The target is the extracellular serine-rich protein from Ceratocystis.

Target sequence: MQFALTTLLAATAVLAAPSKTTGNSPSLVRREASTHTVVVSDEKFLPRRTEAEIGDSVLFVFLKGKHAVLESTYNSPCAYLEGGFSSGTLDIKNPAEAESFYIEIMDNEPIWFYNGAEKRCHEKGIVGAINSPESSEKSVGKLEKAAKQKSITQSINFSVGVTWV

Starting minibinder sequence: MSLEEYLEKNFEAYKKVLRAAYKVYYEYKNNGDSDEDYEDFGEIVGDYLEEMLEYMRENYPERAEEFLEELKEELQ

Predicted structure:
């Protein structure tokens, strides 16, 4: 487990040392759109919460297994938001066979989503958020707890609202 | 698909997944000292990363090391 992380860290850790380099160009005030990555696993989204600005993209990259990334509302985790984005359901035998997809961020409103494959949402609480508040009223942590109170994970077998790469 | 095409597609796909995983790892590491997030990352993706890296080094050792150097520069 940590061996793979340690091995690559030996190749990159010195250069990724804690000195944080700003990504902004000091000579220009224009901002280039960023791509934020979410790894889709059978245990959780990594990270569960992403902060993104308007014009950014969020890229979902799949590990092995059955997965779906489906938009929900905060109040109805594990249930597909009609008209929201959907990857459809994927059964990834080899990560090399899976395409990734991204969505573009068009406003600052929170986006809530879940893994809609099998029982991943209601049994494992596999949920995530983009631009969620970090307040006590709405959070990805509370979304996860609510998801685990559900009895069903709604799955969708069609893809909509995403761009495959 | 020829065997050569299959092996090449696998290598390129593994590069994408490894890059994604290490970008997420770097962000967790840089955003704080939450050992729980760091531990969870390693437990969830570590075996997959090991498998992918072994594949790359076994089949394309020189290109694998070139990729690791590229990734090292990207994470600066």
């Amino acid at each position: 487990m940590q061996f793979a992380l340690t091995t690559l860290l030996a190749a990159t850790a010195v250069l990724a040392a804690p000195s944080k380099t700003t990504g902004n160009s000091p000579s220009l005030v224009r901002r280039e759109a960023s791509t934020h990555t979410v790894v889709v696993s059978d245990e959780k989204f990594l990270p569960r919460r992403t902060e993104a600005e308007i014009g950014d993209s969020v890229l979902f990259v799949f590990l092995k297994g059955k997965h779906a990334v489906l938009e929900s509302t905060y109040n109805s985790p594990c249930a597909y938001l009609e008209g929201g984005f959907s990857s459809g359901t994927l059964d990834i035998k080899n990560p090399a066979e899976a395409e990734s997809f991204y969505i573009e961020i068009m406003d600052n409103e929170p986006i809530w989503f879940y893994n809609g494959a099998e029982k991943r949402c209601h049994e494992k609480g596999i949920v995530g958020a983009i631009n969620s508040p970090e307040s006590s009223e709405k959070s990805v942590g509370k979304l996860e707890k609510a998801a685990k109170q559900k009895s069903i994970t709604q799955s969708i077998n069609f893809s909509v609202g995403v761009t495959w790469v | 698909m020829s065997l050569e095409e299959y092996l090449e597609k696998n290598f390129e796909a593994y590069k994408k997944v490894l890059r994604a995983a290490y970008k997420v790892y770097y962000e967790y590491k840089n955003n704080g000292d939450s050992d729980e997030d760091y531990e969870d990352f390693g437990e969830i993706v570590g075996d997959y990363l090991e498998e992918m890296l072994e594949y790359m080094r076994e089949n394309y050792p020189e290109r694998a090391e070139e990729f690791l150097e590229e990734l090292k520069e990207e994470l600066q």

All structures and effects described here are computed predictions, with no laboratory measurement behind them.

## Candidate 1: positions 47 and 48

In the binder's second helix, aspartate 47 and tyrosine 48 both change to serine. Asp47 has no stable contact with the target, while Tyr48 rests against target Leu63 and Lys64.

Predicted affinity falls sharply, and the starting design remains the baseline. The binder can no longer be placed reliably. Adjacent serines may weaken the helix, and a small polar group may be a poor neighbor for target Leu63.

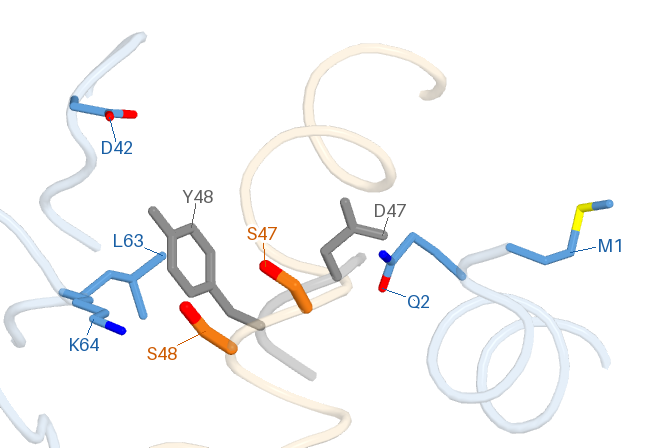
Tyrosine 48 and aspartate 47 to serine, with old side chains in gray, new ones in orange and target residues, including Leu63 and Lys64, in blue. Each close-up shows one of several predicted models, with close polar atoms joined by dashes; some don't hold up in repeat predictions, and the text doesn't count them.

## Candidate 2: positions 13 and 27

The binder's first helix takes alanine 13 to glycine and glutamate 27 to histidine. Ala13 grazes target Pro95 and Ala96; Glu27 has no steady partner.

A large rise in predicted affinity makes this the baseline. The binder shifts, His27 meets target Pro47, and Gly13 only brushes target Ala96. Binder Asn10 and Lys16 gain hydrogen bonds to target Asn94 and the Ala98 backbone, respectively. A ring against proline is a plausible benefit, though neither mutation is tried alone.

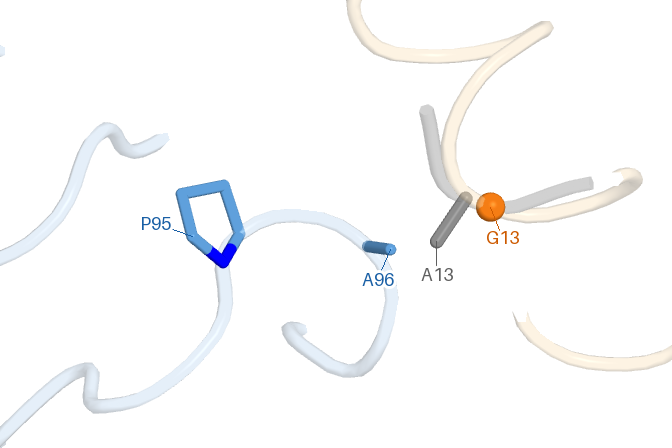
Alanine 13 to glycine, beside target Pro95 and Ala96.

## Candidate 3: positions 40 and 72

Aspartate 40 changes to tyrosine and lysine 72 to glutamine. Binder Asp40, in the second helix, forms a salt bridge with target Lys44; Lys72, in the third, touches target Leu15.

The pair is predicted to be very harmful and is dropped. Tyr40 lies against target Glu43, Lys44 and Leu46 and hydrogen-bonds to target Ser41, while Gln72 loses contact. The binder moves, breaking the hydrogen bonds of its Asn10 and Lys16. The new contacts may not repay these losses or the missing charge pair.

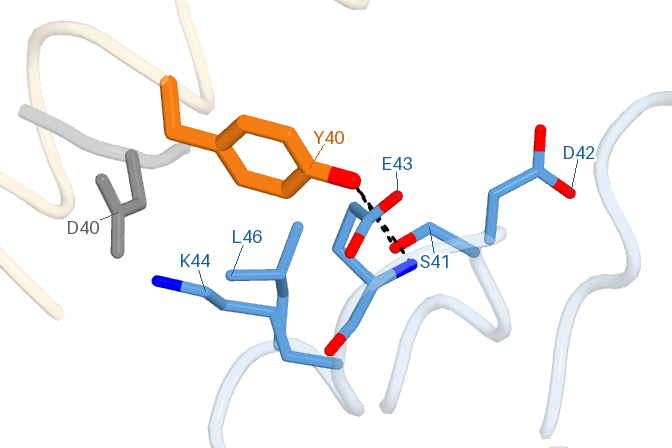
Aspartate 40 to tyrosine, near target Ser41, Glu43, Lys44 and Leu46.

## Candidate 4: positions 16 and 33

Next come lysine 16 to isoleucine and aspartate 33 to alanine. From the binder's first helix, Lys16 hydrogen-bonds to target Ser100 and the Ala98 backbone. Asp33 sits in a loop without a target partner.

Predicted affinity rises, and both mutations enter the baseline. Ile16 makes a nonpolar contact with target Ala98, while Ala33 stays free. In the shifted pose, binder Val17 reaches target Leu63 and binder Glu36 pairs with target Lys44. These gains may outweigh hydrogen bonds that must compete with water.

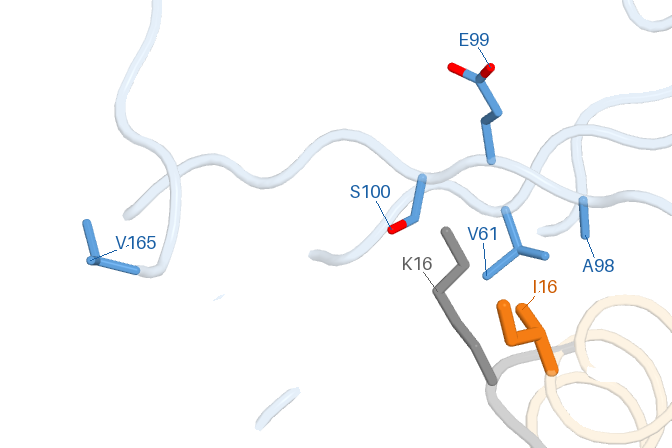
Lysine 16 to isoleucine, near target Ala98 and Ser100.

## Candidate 5: positions 50 and 59

Glutamate 50 becomes glutamine and asparagine 59 becomes histidine, both in the binder's second helix. Glu50 touches target Ala4; Asn59 has no regular contact.

Predicted affinity holds about level, so the baseline stays. Neither new residue engages the target, suggesting that the Ala4 contact contributes little.

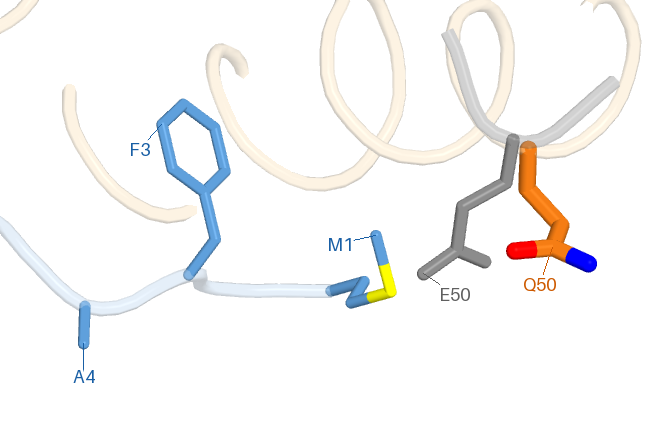
Glutamate 50 to glutamine, near target Met1, Phe3 and Ala4.

## Candidate 6: positions 21 and 25

In the binder's first helix, alanine 21 changes to methionine and tyrosine 25 to arginine. They touch target Leu8 and Leu9, respectively.

These mutations are predicted to be harmful and are left behind. Met21 reaches target Leu63 instead, Arg25 finds no partner, and binder Phe41 separates from target Leu5 and Leu8. Extra bulk or charge may disturb this leucine-rich patch.

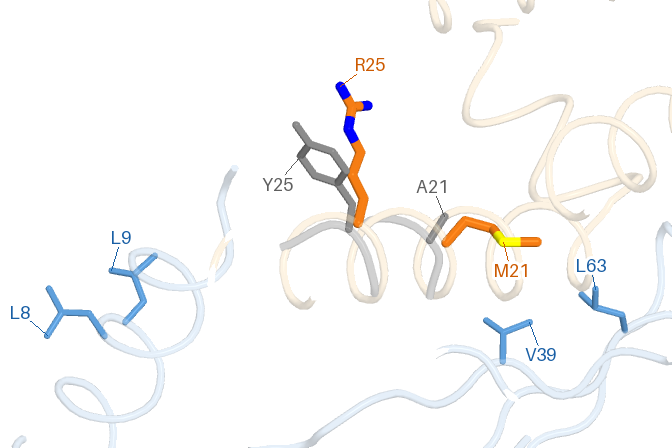
Alanine 21 to methionine and tyrosine 25 to arginine, with target Leu8, Leu9, Val39 and Leu63.

## Candidate 7: positions 24 and 45

Valine 24 and valine 45 each change to alanine. Binder Val24, in the first helix, sits against target Leu46 and Pro47; Val45, in the second, meets target Val39.

Predicted affinity drops steeply, and the valines are retained. Ala24 only skims target Thr37 and Leu46, and Ala45 skims target Leu63. The shorter side chains probably leave gaps in the hydrophobic center of the interface, although their shares of the loss cannot be separated.

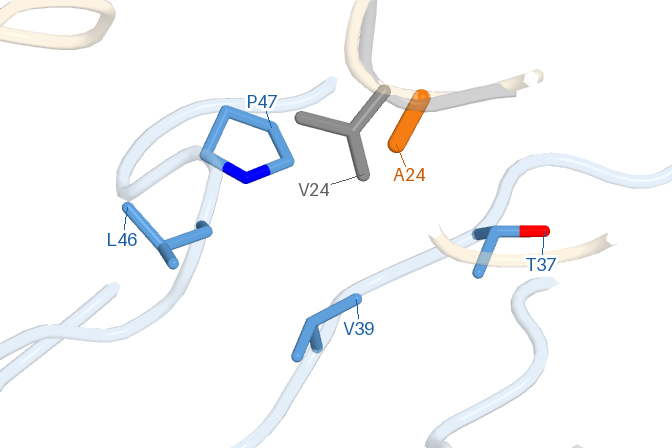
Valine 24 to alanine, with target Thr37, Val39, Leu46 and Pro47.

## Candidate 8: positions 20 and 36

This candidate carries alanine 20 to leucine and glutamate 36 to aspartate. Binder Ala20, in the first helix, lies against target Val61, and Glu36, in the second, forms a salt bridge with target Lys44.

The predicted harm is severe, so the baseline stands. No dependable pose emerges. Leucine may be too large for the space beside target Val61, and the shorter aspartate may struggle to reach target Lys44.

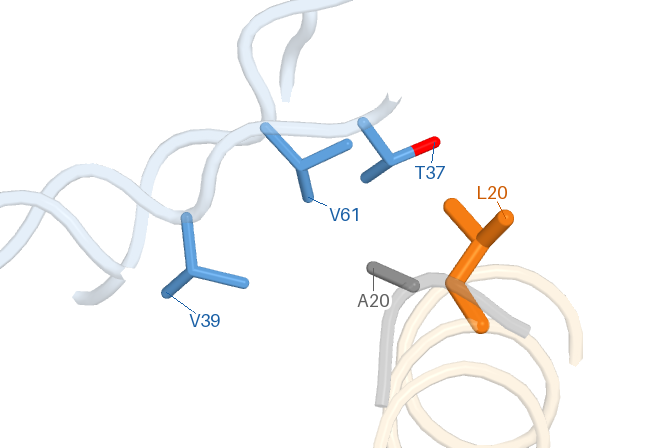
Alanine 20 to leucine, laid onto the earlier design's pose, with target Thr37, Val39 and Val61.

## Candidate 9: positions 19 and 75

Arginine 19 changes to asparagine and leucine 75 to alanine. Arg19, in the binder's first helix, has no stable partner. Leu75, in the third, covers target Ala10, Ala11 and Val14.

Predicted affinity falls, and neither mutation is kept. Neither new side chain holds a contact, and binder Ala21 and Phe41 part from target Leu8. Losing the leucine's hydrophobic surface seems the likelier cause.

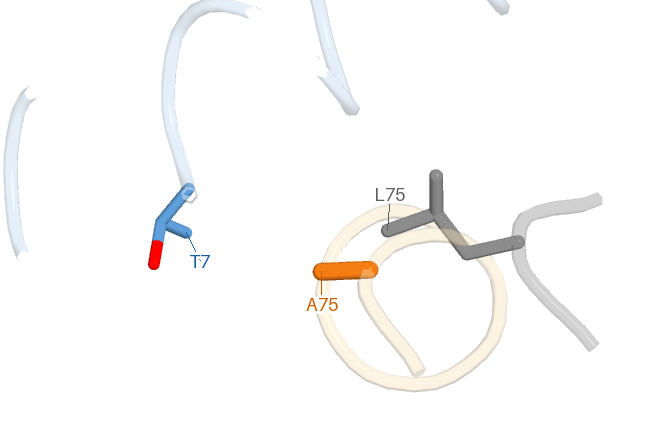
Leucine 75 to alanine near target Thr7, with the old binder laid onto the new pose.

## Candidate 10: positions 18 and 19

The binder's first helix receives leucine 18 to isoleucine and arginine 19 to lysine. Leu18 contacts target Thr12 and Leu15, while Arg19 is unengaged.

The pair is predicted to be harmless but brings no clear gain, leaving the baseline in place. Ile18 just reaches target Leu8, and Lys19 remains free. As the binder shifts, its Asn10 and Tyr14 gain contact with target Ala96, perhaps offsetting the losses.

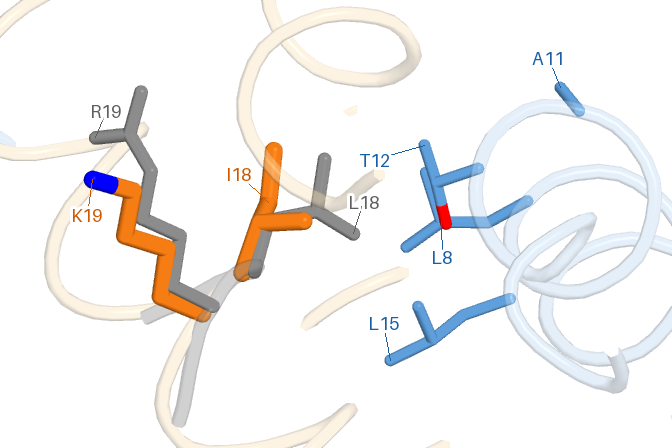
Leucine 18 to isoleucine and arginine 19 to lysine, near target Leu8, Ala11, Thr12 and Leu15.

## Candidate 11: positions 19 and 74

Here arginine 19 becomes histidine and glutamate 74 becomes lysine. Binder Arg19 lacks a partner, and Glu74, in the third helix, lightly touches target Val14 and Leu15.

Predicted affinity hardly moves, and the baseline is unchanged. His19 meets target Pro18 and Lys74 lies along target Leu8 and Thr12, but binder Tyr22 and Phe41 lose those last two residues between them. One set of contacts appears simply to replace another.

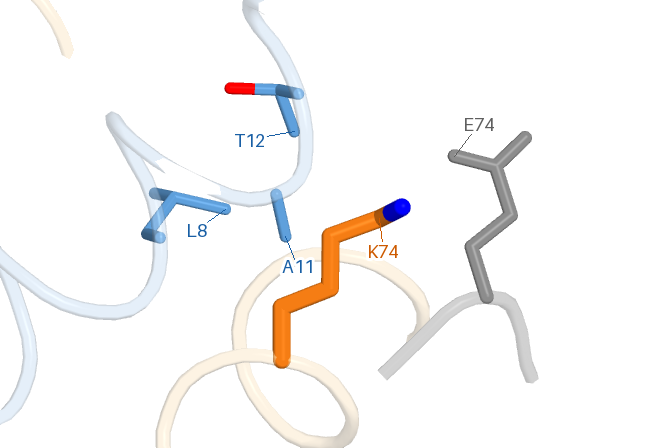
Glutamate 74 to lysine near target Leu8, Ala11 and Thr12, with the old binder laid onto the new pose.

## Candidate 12: positions 16 and 48

Isoleucine 16 changes to valine and tyrosine 48 to alanine. Binder Ile16 touches target Ala98. Tyr48 rests on target Leu63 and Lys64 and hydrogen-bonds to the latter's backbone.

Together they are predicted to be harmless, though they do not displace the baseline. Val16 keeps target Ala98 and Ala48 keeps target Leu63. Binder Glu51 gains a salt bridge to target Lys64, while Glu36 loses its own. The ring thus seems dispensable here, so the predicted harm in candidate 1 may reflect the serines themselves or the loss of Asp47.

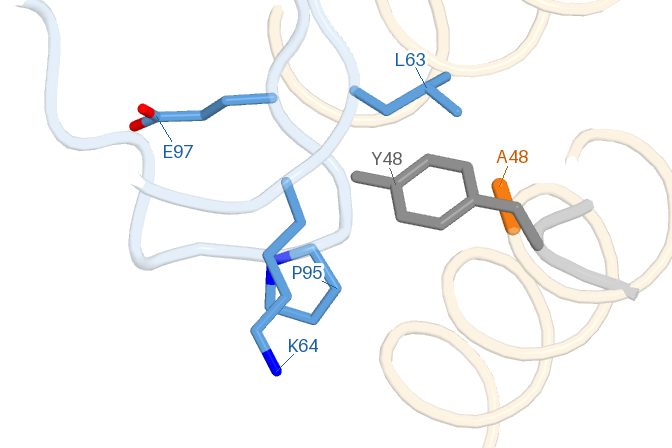
Tyrosine 48 to alanine, with target Leu63, Lys64, Pro95 and Glu97.

## Candidate 13: positions 52 and 71

The mutations are methionine 52 to alanine and leucine 71 to valine. Binder Met52, in the second helix, lies across target Pro95 and Ala96; Leu71, in the third, meets target Leu15.

A fall in predicted affinity keeps both out of the baseline. Ala52 loses contact and Val71 only grazes target Leu15. Both sites probably benefit from the reach of a longer nonpolar side chain.

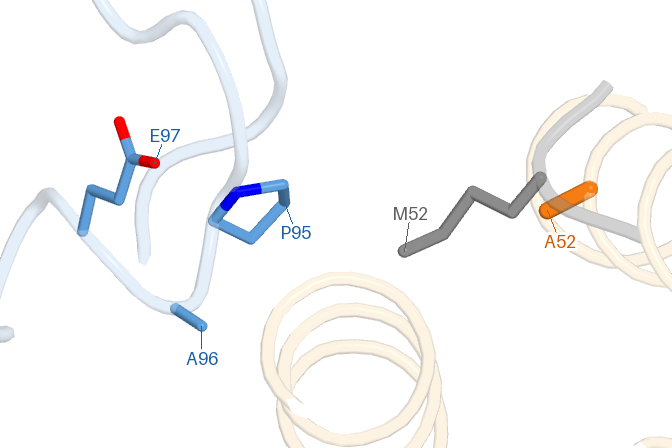
Methionine 52 to alanine, beside target Pro95, Ala96 and Glu97.

## Candidate 14: positions 20 and 74

Alanine 20 becomes valine and glutamate 74 becomes isoleucine. Binder Ala20 sits against target Val61, while Glu74 brushes target Val14 and Leu15.

This combination is predicted to be very harmful and is discarded. The binder's placement becomes uncertain, as it does with leucine at position 20. The repetition suggests too little room beside target Val61, though each candidate also carries another mutation.

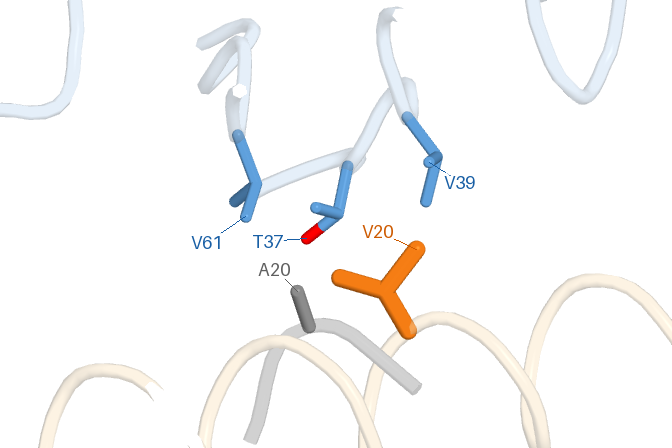
Alanine 20 to valine, with target Thr37, Val39 and Val61.

## Candidate 15: positions 14 and 36

Tyrosine 14 changes to methionine and glutamate 36 to isoleucine. Tyr14, in the binder's first helix, makes slight contact with target Ala96, and Glu36 pairs with target Lys44.

Predicted affinity falls a long way, so the baseline holds. Neither replacement engages the target, and contacts with target Leu5, Leu8 and Leu9 are lost. Removing an acid near target Lys44 may matter, but candidate 12 loses the same salt bridge at no clear cost, so the explanation is incomplete.

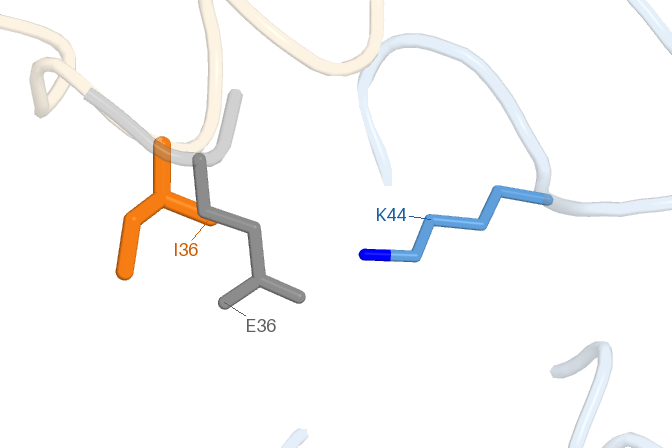
Glutamate 36 to isoleucine, near target Lys44.

## Candidate 16: positions 10 and 46

Asparagine 10 becomes methionine and glycine 46 becomes leucine. In the baseline, Asn10 of the first helix has no steady partner, and Gly46 of the second skims target Ala4.

The pair is predicted to be helpful and becomes the baseline. Met10 lies against target Pro95 and Ala96, while Leu46 grazes target Leu5. The shifted binder brings its Tyr6 and Lys9 to target Ala96 and its Glu51 to target Lys64, though it loses some contacts with the target's early leucines. Methionine may cover the nonpolar loop better, and replacing glycine may steady the helix.

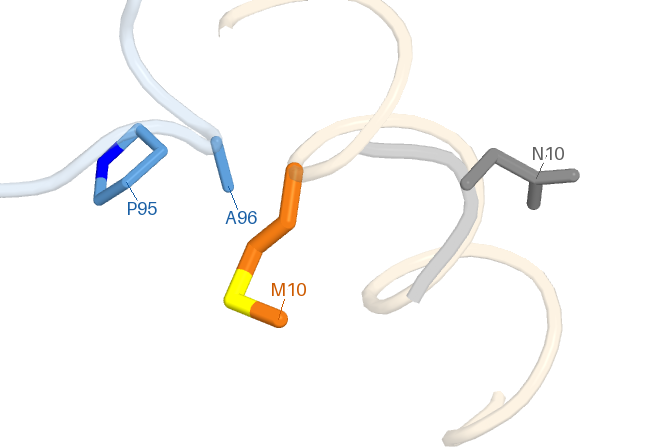
Asparagine 10 to methionine beside target Pro95 and Ala96, with the old binder laid onto the new pose.

## Candidate 17: positions 23 and 50

Lysine 23 changes to methionine and glutamate 50 to lysine. Lys23, in the binder's first helix, touches target Thr37 and hydrogen-bonds to the Thr35 backbone. Glu50 now contacts target Met1 and Gln2, with a hydrogen bond to the latter's backbone.

Predicted affinity is essentially unchanged, and the baseline stays. Met23 preserves the contact with target Thr37, while Lys50 disengages. The lost hydrogen bonds apparently add little.

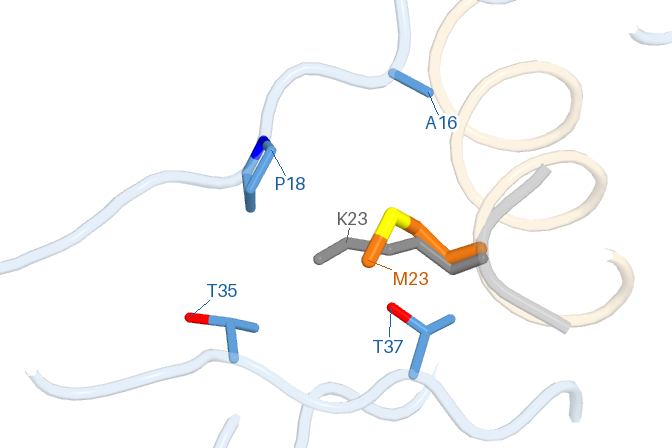
Lysine 23 to methionine, near target Thr35 and Thr37.

## What the target favors

The best design is candidate 16, with a confidently modelled interface and predicted affinity far above the start. It carries Met10, Gly13, Ile16, His27, Ala33 and Leu46.

Final sequence: MSLEEYLEKMFEGYKIVLRAAYKVYYHYKNNGASDEDYEDFGEIVLDYLEEMLEYMRENYPERAEEFLEELKEELQ

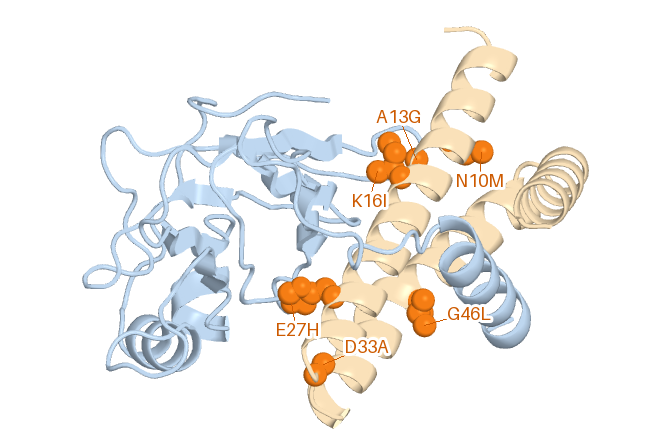
The final complex, with the target in pale blue, the binder in pale orange and side chains that differ from the start as orange spheres.

Because mutations come in pairs, preferences at individual positions remain inferences. The predictions favor a closely fitted nonpolar center: binder Ala20 against target Val61, Val24 against target Leu46, and Val45 against target Val39. Around it, they favor His27 at target Pro47, methionines at binder positions 10 and 52 over the target's Pro95 loop, and leucine at binder position 75 by target Ala11. Acidic side chains at binder positions 36 and 40 suit target Lys44.

There is more freedom at binder positions 19, 23 and 50, and position 48 tolerates alanine in at least one setting. The predictions argue against enlarging Ala20, trimming the central valines or the long nonpolar side chains, placing serines together at 47 and 48, combining bulk at 21 with charge at 25, and removing the acids that face target Lys44.